Mutating a minibinder against a Bacillales thioesterase domain-containing protein

A tyrosine stands out from a face of beta strands on the target, a thioesterase domain-containing protein from Bacillales, and shares that face with a phenylalanine and several charged side chains. All the structures and binding outcomes here come from prediction, and none has been measured.

The target sequence is: MSLIEKYEAIPYWKLIGIKVGSLEENSARIQLKIHDDLLNGNNILHGGVVTTFLDAVMGINLKLNIGEANYATISLTTQFLKAVKQGETIYATAERVHTGRSIASMEGRIFNQNGDLIGVGLGSFKISQPK

The starting minibinder, our first template, is: SDADDPDSVIVYGRYTRDADGKINILKIGKFNRDKDVEVDEDEAIAKIKAAAARAPPSPPGRPEPAVVKVKKK

The two are predicted to dock like this:
Amino acid sequence: MSLIEKYEAIPYWKLIGIKVGSLEENSARIQLKIHDDLLNGNNILHGGVVTTFLDAVMGINLKLNIGEANYATISLTTQFLKAVKQGETIYATAERVHTGRSIASMEGRIFNQNGDLIGVGLGSFKISQPK
Amino acid sequence: SDADDPDSVIVYGRYTRDADGKINILKIGKFNRDKDVEVDEDEAIAKIKAAAARAPPSPPGRPEPAVVKVKKK
Repeated sequence: MSLIEKYEAIPYWKLIGIKVGSLEENSARIQLKIHDDLLNGNNILHGGVVTTFLDAVMGINLKLNIGEANYATISLTTQFLKAVKQGETIYATAERVHTGRSIASMEGRIFNQNGDLIGVGLGSFKISQPK
Repeated sequence: SDADDPDSVIVYGRYTRDADGKINILKIGKFNRDKDVEVDEDEAIAKIKAAAARAPPSPPGRPEPAVVKVKKK
């Protein structure tokens, strides 16, 4: 199973519809087409999905750089900058802000199909060695 | 390719802004994994520069991402 197939098979990724856009040695970019099950009561993309998408892009990018170590999200903040509607596609990137032995900080950015910045996040993750 | 616009492709770019505000393109590539789509580089460069011009100012030399839609070649 390819690394792309492994991530796209994660149950929550499948449920939301998250796909890997591109995968490089130490970075990945992800995308998501917005279907009606992802909308809030005002018919725009649910804020929880925006936050999920940031967690996903930060997580895959962190995992690519820590080998066999495990990670868990400690905190995640989200700035919601632009509404997204059904039928749009969003694209996310992530960068490492800092990686220590046990704590990593990541920044994520989300763009729509027109290149508008729709969200930004910072996340902190605990890194632990496999048993 | 974009399912909503089959004649276009989503391009990922990285750029810097120098002290004079000039935009320097560091990288251009396809955002998705559609290997059969060629990117019009001139259009991609122009659109990344336009997106950078609309972006909030960033420190000189800091690499920034951009995402733009361009026509397929």

The binder's first strand lays Ile10 on target Tyr91 and Tyr12 on target Arg29 and Thr93, while its Arg14 pairs with target Glu95. A binder loop carrying Phe31 and Arg33 makes backbone hydrogen bonds with target Ser22 and Gly21, and the third strand covers target Arg109 and Phe111.

The first design, I10E/Y12H/F31H, has much lower predicted affinity. Polar groups replace side chains that rested on target Tyr91, Arg29 and Thr93, and the binder can no longer be placed reliably. Lost hydrophobic contact is a likely cause, though no single mutation can be blamed.

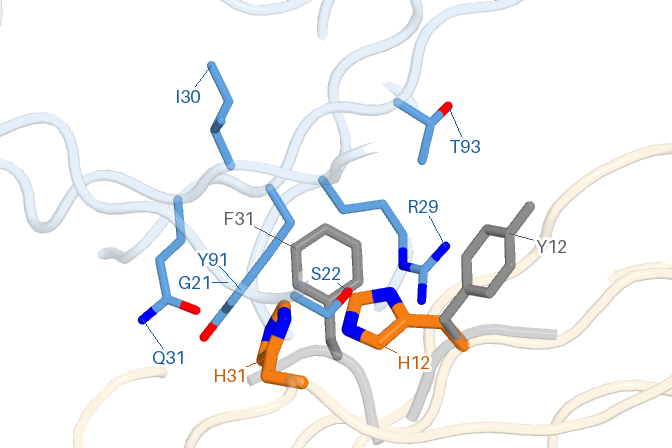
F31H and Y12H are overlaid on the template's pose near target Arg29, Tyr91 and Thr93, with old side chains gray, new ones orange and target residues blue. The close-ups each come from a single predicted structure, whose polar contacts are dashed; the discussion ignores those that don't recur across predictions.

I10F is expected to hurt. Isoleucine sat against target Tyr91, whereas phenylalanine yields no dependable binding mode. Both are hydrophobic, so I suspect the rigid ring is the wrong shape for the space.

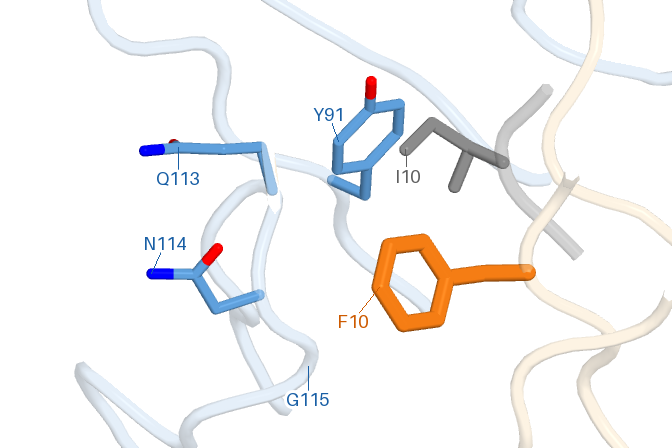
I10F is shown beside target Tyr91 and Gln113.

With V70R, predicted affinity is much lower. This valine on the binder's third strand has no stable contact with the target, so the contacts don't explain why the docking becomes uncertain. The charge may disturb the binder's own fold.

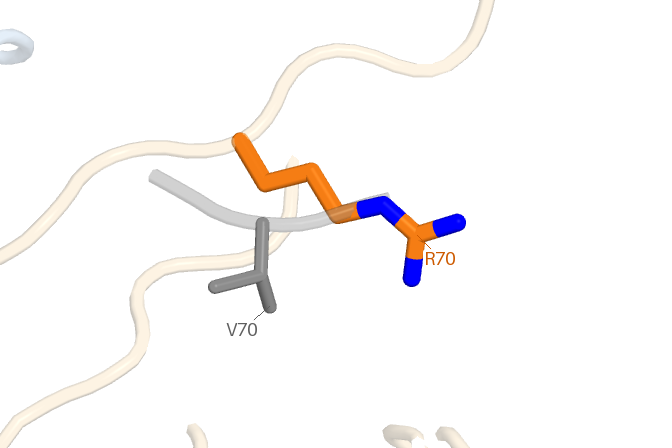
V70R is overlaid on the template's pose, with no target residue near enough to draw.

F31W/N32D/R33N leaves predicted affinity about the same. The tryptophan spreads across target Gly21, Arg29, Tyr91, Ala92 and Thr93 and hydrogen-bonds to Gln31. Binder Asn33 bonds to target Ser22 and Glu24, but the salt bridges to target Glu8 and Glu24 disappear. The gains and losses may simply cancel, and the template stays.

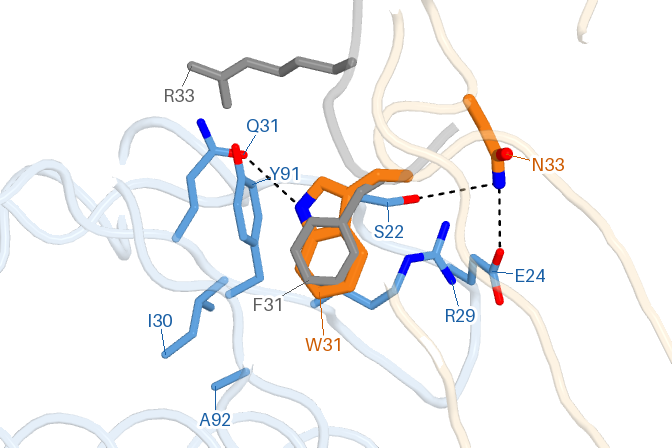
F31W and R33N appear with target Ser22, Glu24, Arg29, Gln31 and Tyr91.

Y12G lowers predicted affinity. The ring that covered target Arg29 and Thr93 is gone, and no trustworthy pose remains. Glycine is also a poor strand former, so both packing and backbone stability may suffer.

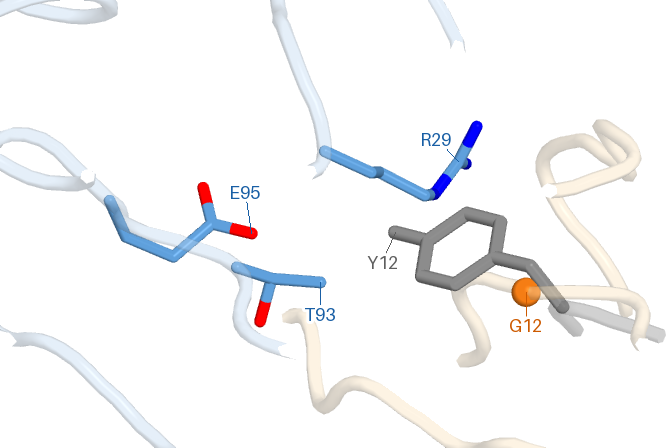
Y12G is shown opposite target Arg29, Thr93 and Glu95.

D4L/R14H/R33T is expected to make little difference and is not kept. Binder His14 holds target Glu95 by a hydrogen bond in place of a salt bridge, while binder Thr33 gives up target Ile4 and Glu8 and only grazes Gly21. Neither arginine looks indispensable in this combination.

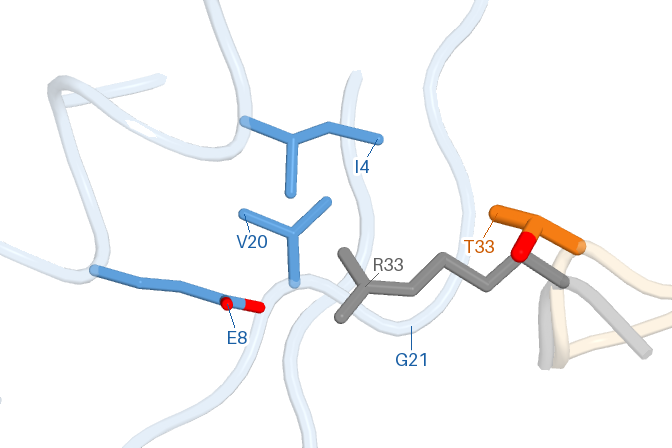
R33T appears with target Ile4, Glu8, Val20 and Gly21.

For I10Y, predicted affinity falls steeply. As with phenylalanine, the packing on target Tyr91 gives way to an uncertain pose. That strengthens the inference that an aromatic ring fits poorly here, and the hydroxyl may add a cost of burial.

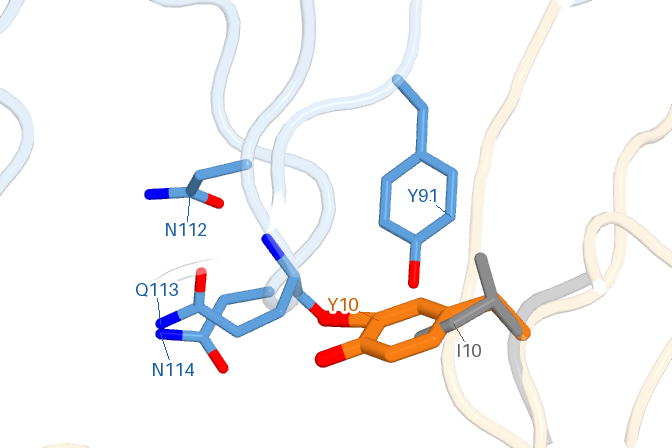
I10Y is shown beside target Tyr91, Asn112 and Gln113.

F31A is predicted to be roughly neutral. Alanine loses the ring's contacts with target Arg29 and Tyr91, but binder Tyr12 and Asn32 settle against target Ser22, and the asparagine's backbone bonds to target Gly21. This rearrangement may compensate. The template retains its phenylalanine.

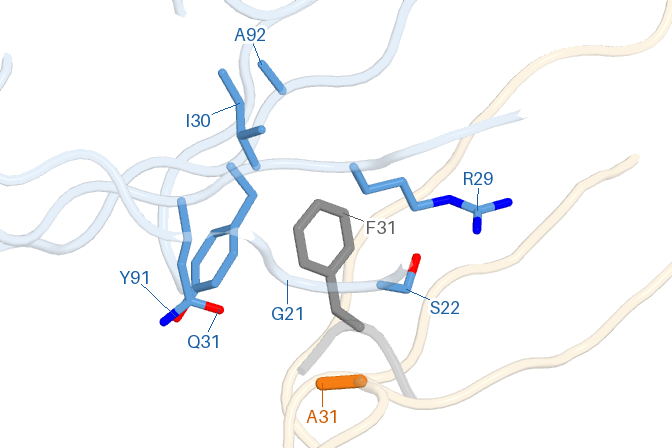
F31A appears among target Gly21, Ser22, Arg29 and Tyr91.

A44V gives higher predicted affinity and becomes the template. Neither side chain at this position in the binder's first helix makes lasting contact with the target. Elsewhere, binder Tyr12, Asn32 and Lys69 gain hydrogen bonds to target Glu24, Gly21 and Asn114, respectively, while contacts with target Thr93, Ser22 and Ile4 are lost. The effect is presumably indirect, perhaps through packing within the binder.

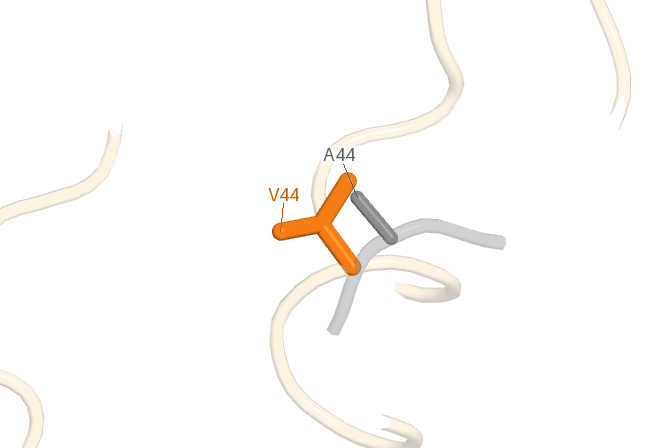
A44V is shown with no target residue close enough to include.

R33W is expected to hurt. In this template the arginine only brushes target Gln31 and Tyr91, and tryptophan does no more than brush Val20 and Gly21 of the target. The binder shifts and loses its new hydrogen bonds to target Glu24 and Asn114, which suggests that the bulky ring disturbs the wider fit.

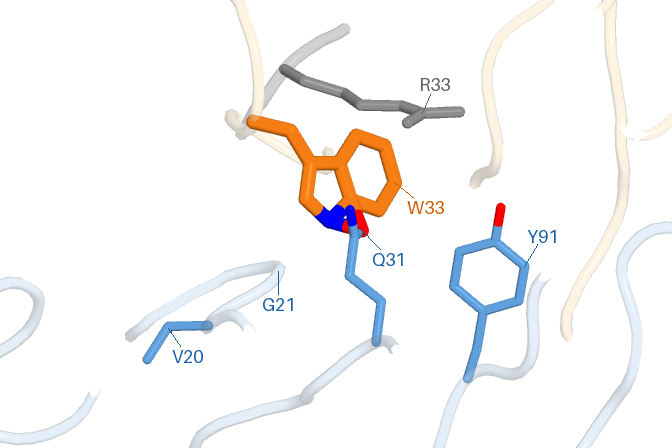
R33W appears near target Val20, Gly21, Gln31 and Tyr91.

I10M/N32G/K69P raises predicted affinity, and all three mutations join the template. Methionine keeps the isoleucine's contacts with target Tyr91 and Gln113, glycine preserves the backbone bond to target Gly21, and proline rests on target Asn114 where lysine made a hydrogen bond. Binder Arg33 also recovers target Ile4 and Glu8. Glycine may let the loop settle more easily, but the credit cannot be divided.

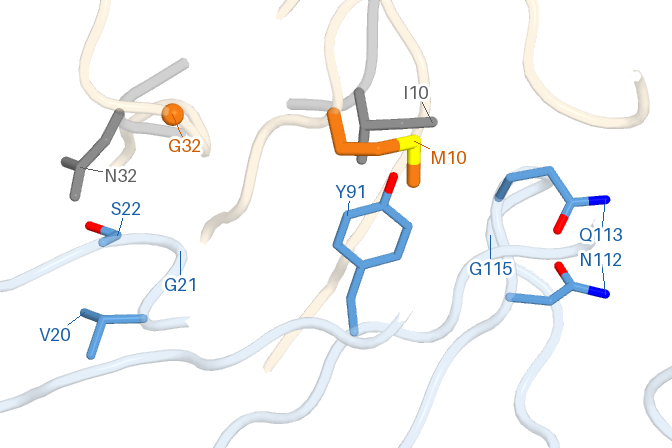
I10M and N32G are shown with target Gly21, Tyr91 and Gln113.

Predicted affinity is lower with F31L. Leucine still lies on target Arg29 and Tyr91 and gains a backbone bond to Ser22, but it no longer covers Gly21, and binder Arg33 leaves target Ile4. Since alanine was tolerated in the starting design, size alone is no explanation, and the preference may depend on the surrounding loop.

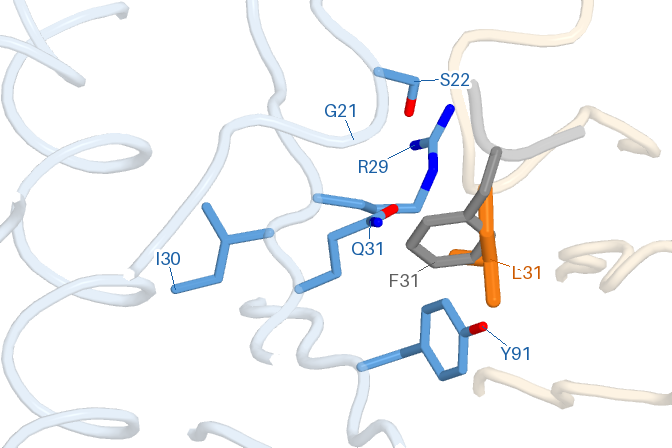
F31L appears beside target Gly21, Ser22, Arg29 and Tyr91.

P69Q is expected to weaken binding. Proline lay against target Asn114, whereas glutamine hardly reaches target Gln113. Binder Asp4 also trades its hydrogen bond to target Thr89 for a salt bridge to Lys33. The compact, rigid proline may hold this edge of the interface better.

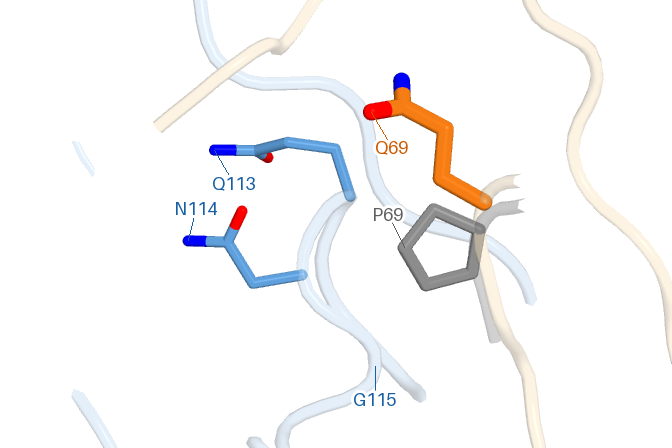
P69Q is shown next to target Gln113, Asn114 and Gly115.

M10R is expected to hurt badly. Arginine still lies along target Tyr91 and Gln113, and even adds a hydrogen bond to the Gln113 backbone. My reading is that this bond cannot repay the cost of stripping water from a charged group at a position suited to isoleucine or methionine.

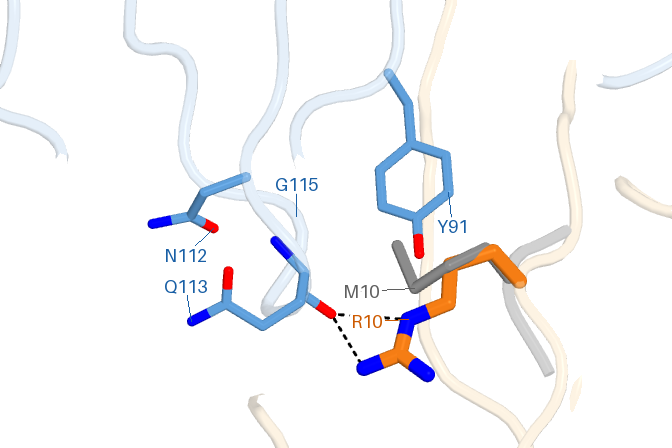
M10R appears with target Tyr91, Asn112 and Gln113.

S1N brings predicted affinity down. Neither serine nor asparagine at the binder's N terminus engages the target consistently, so the contacts offer no explanation.

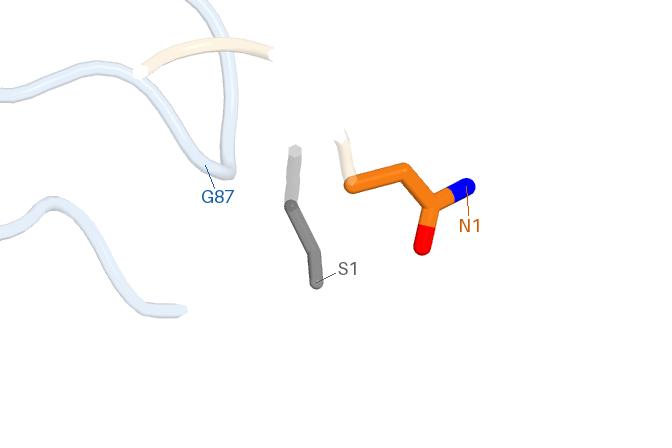
S1N is shown near target Gly87.

With G29A, predicted affinity is much higher, and this design becomes the template. Glycine on the binder's second strand had no persistent contact, and alanine only skims target Ser22, Glu24 and Arg29. The new bonds form at the binder's N terminus, where Asp2 and Asp4 make salt bridges to target Lys33 and the backbone of binder Ala3 pairs with target Gly87. Alanine restricts the backbone more than glycine does, so it may steady the strand and help seat the whole binder.

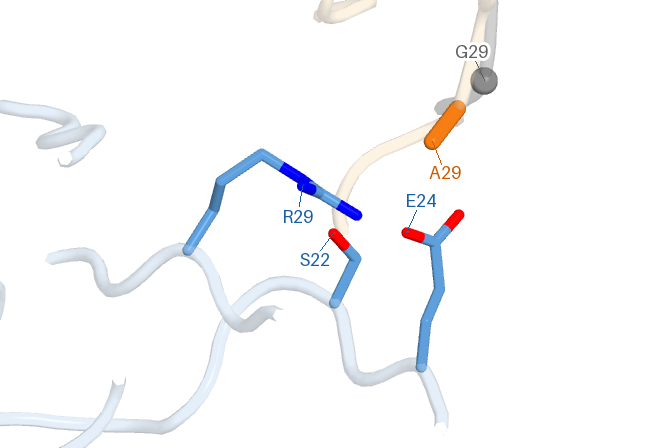
G29A appears opposite target Ser22, Glu24 and Arg29.

D2E/D4S/A29Q has lower predicted affinity. Glutamine makes fuller contact with target Glu24 and Arg29, but the binder's N terminus leaves target Lys33, Gly87, Glu88 and Thr89 for Gln113. Losing that anchorage plausibly outweighs the new packing, although the mutations are not tested separately.

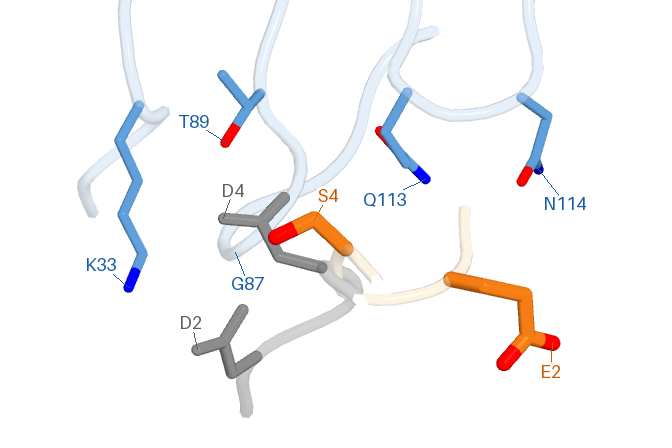
D4S and D2E are shown with target Lys33, Gly87, Thr89 and Gln113.

The best design overall is I10M/G29A/N32G/A44V/K69P, with much higher predicted affinity than the start. Its sequence is: SDADDPDSVMVYGRYTRDADGKINILKIAKFGRDKDVEVDEDEVIAKIKAAAARAPPSPPGRPEPAVVPVKKK

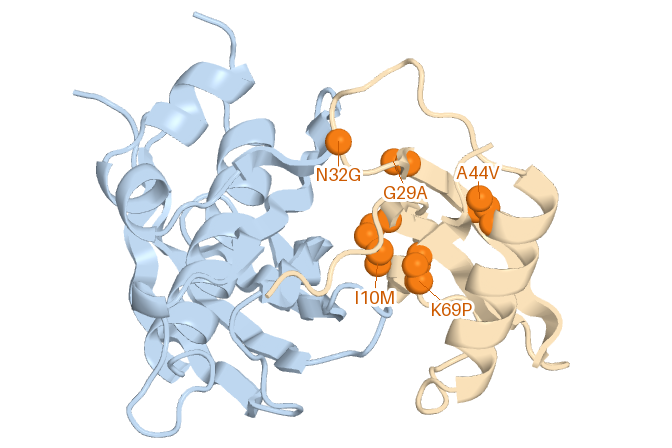
The whole final complex has the target in pale blue and the binder in pale orange, with side chains that differ from the start as orange spheres.

The predictions favor a binder with a nonaromatic hydrophobic residue, methionine or isoleucine, at position 10 against target Tyr91, and tyrosine over glycine at position 12 against target Arg29 and Thr93. Binder position 31 is more forgiving, though phenylalanine is preferred to leucine in the later template. Proline at binder position 69 suits target Asn114, and glycine at 32 keeps the backbone pairing with target Gly21. The binder's Ala29 and Val44 are each expected to help despite little or no direct contact.

Around this center, the best model sets binder Asp2 and Asp4 against target Lys33, and binder Arg14, Lys27 and Arg33 against target Glu95, Glu24 and Glu8, although those basic residues' salt bridges appear negotiable. Binder Glu64, Pro65 and Val67 cover target Arg109 and Phe111 but are never varied, so their importance is untested. The predictions chiefly warn against an aromatic or charged side chain at binder position 10, making positions 10, 12 and 31 polar together, tryptophan at 33 and arginine at 70.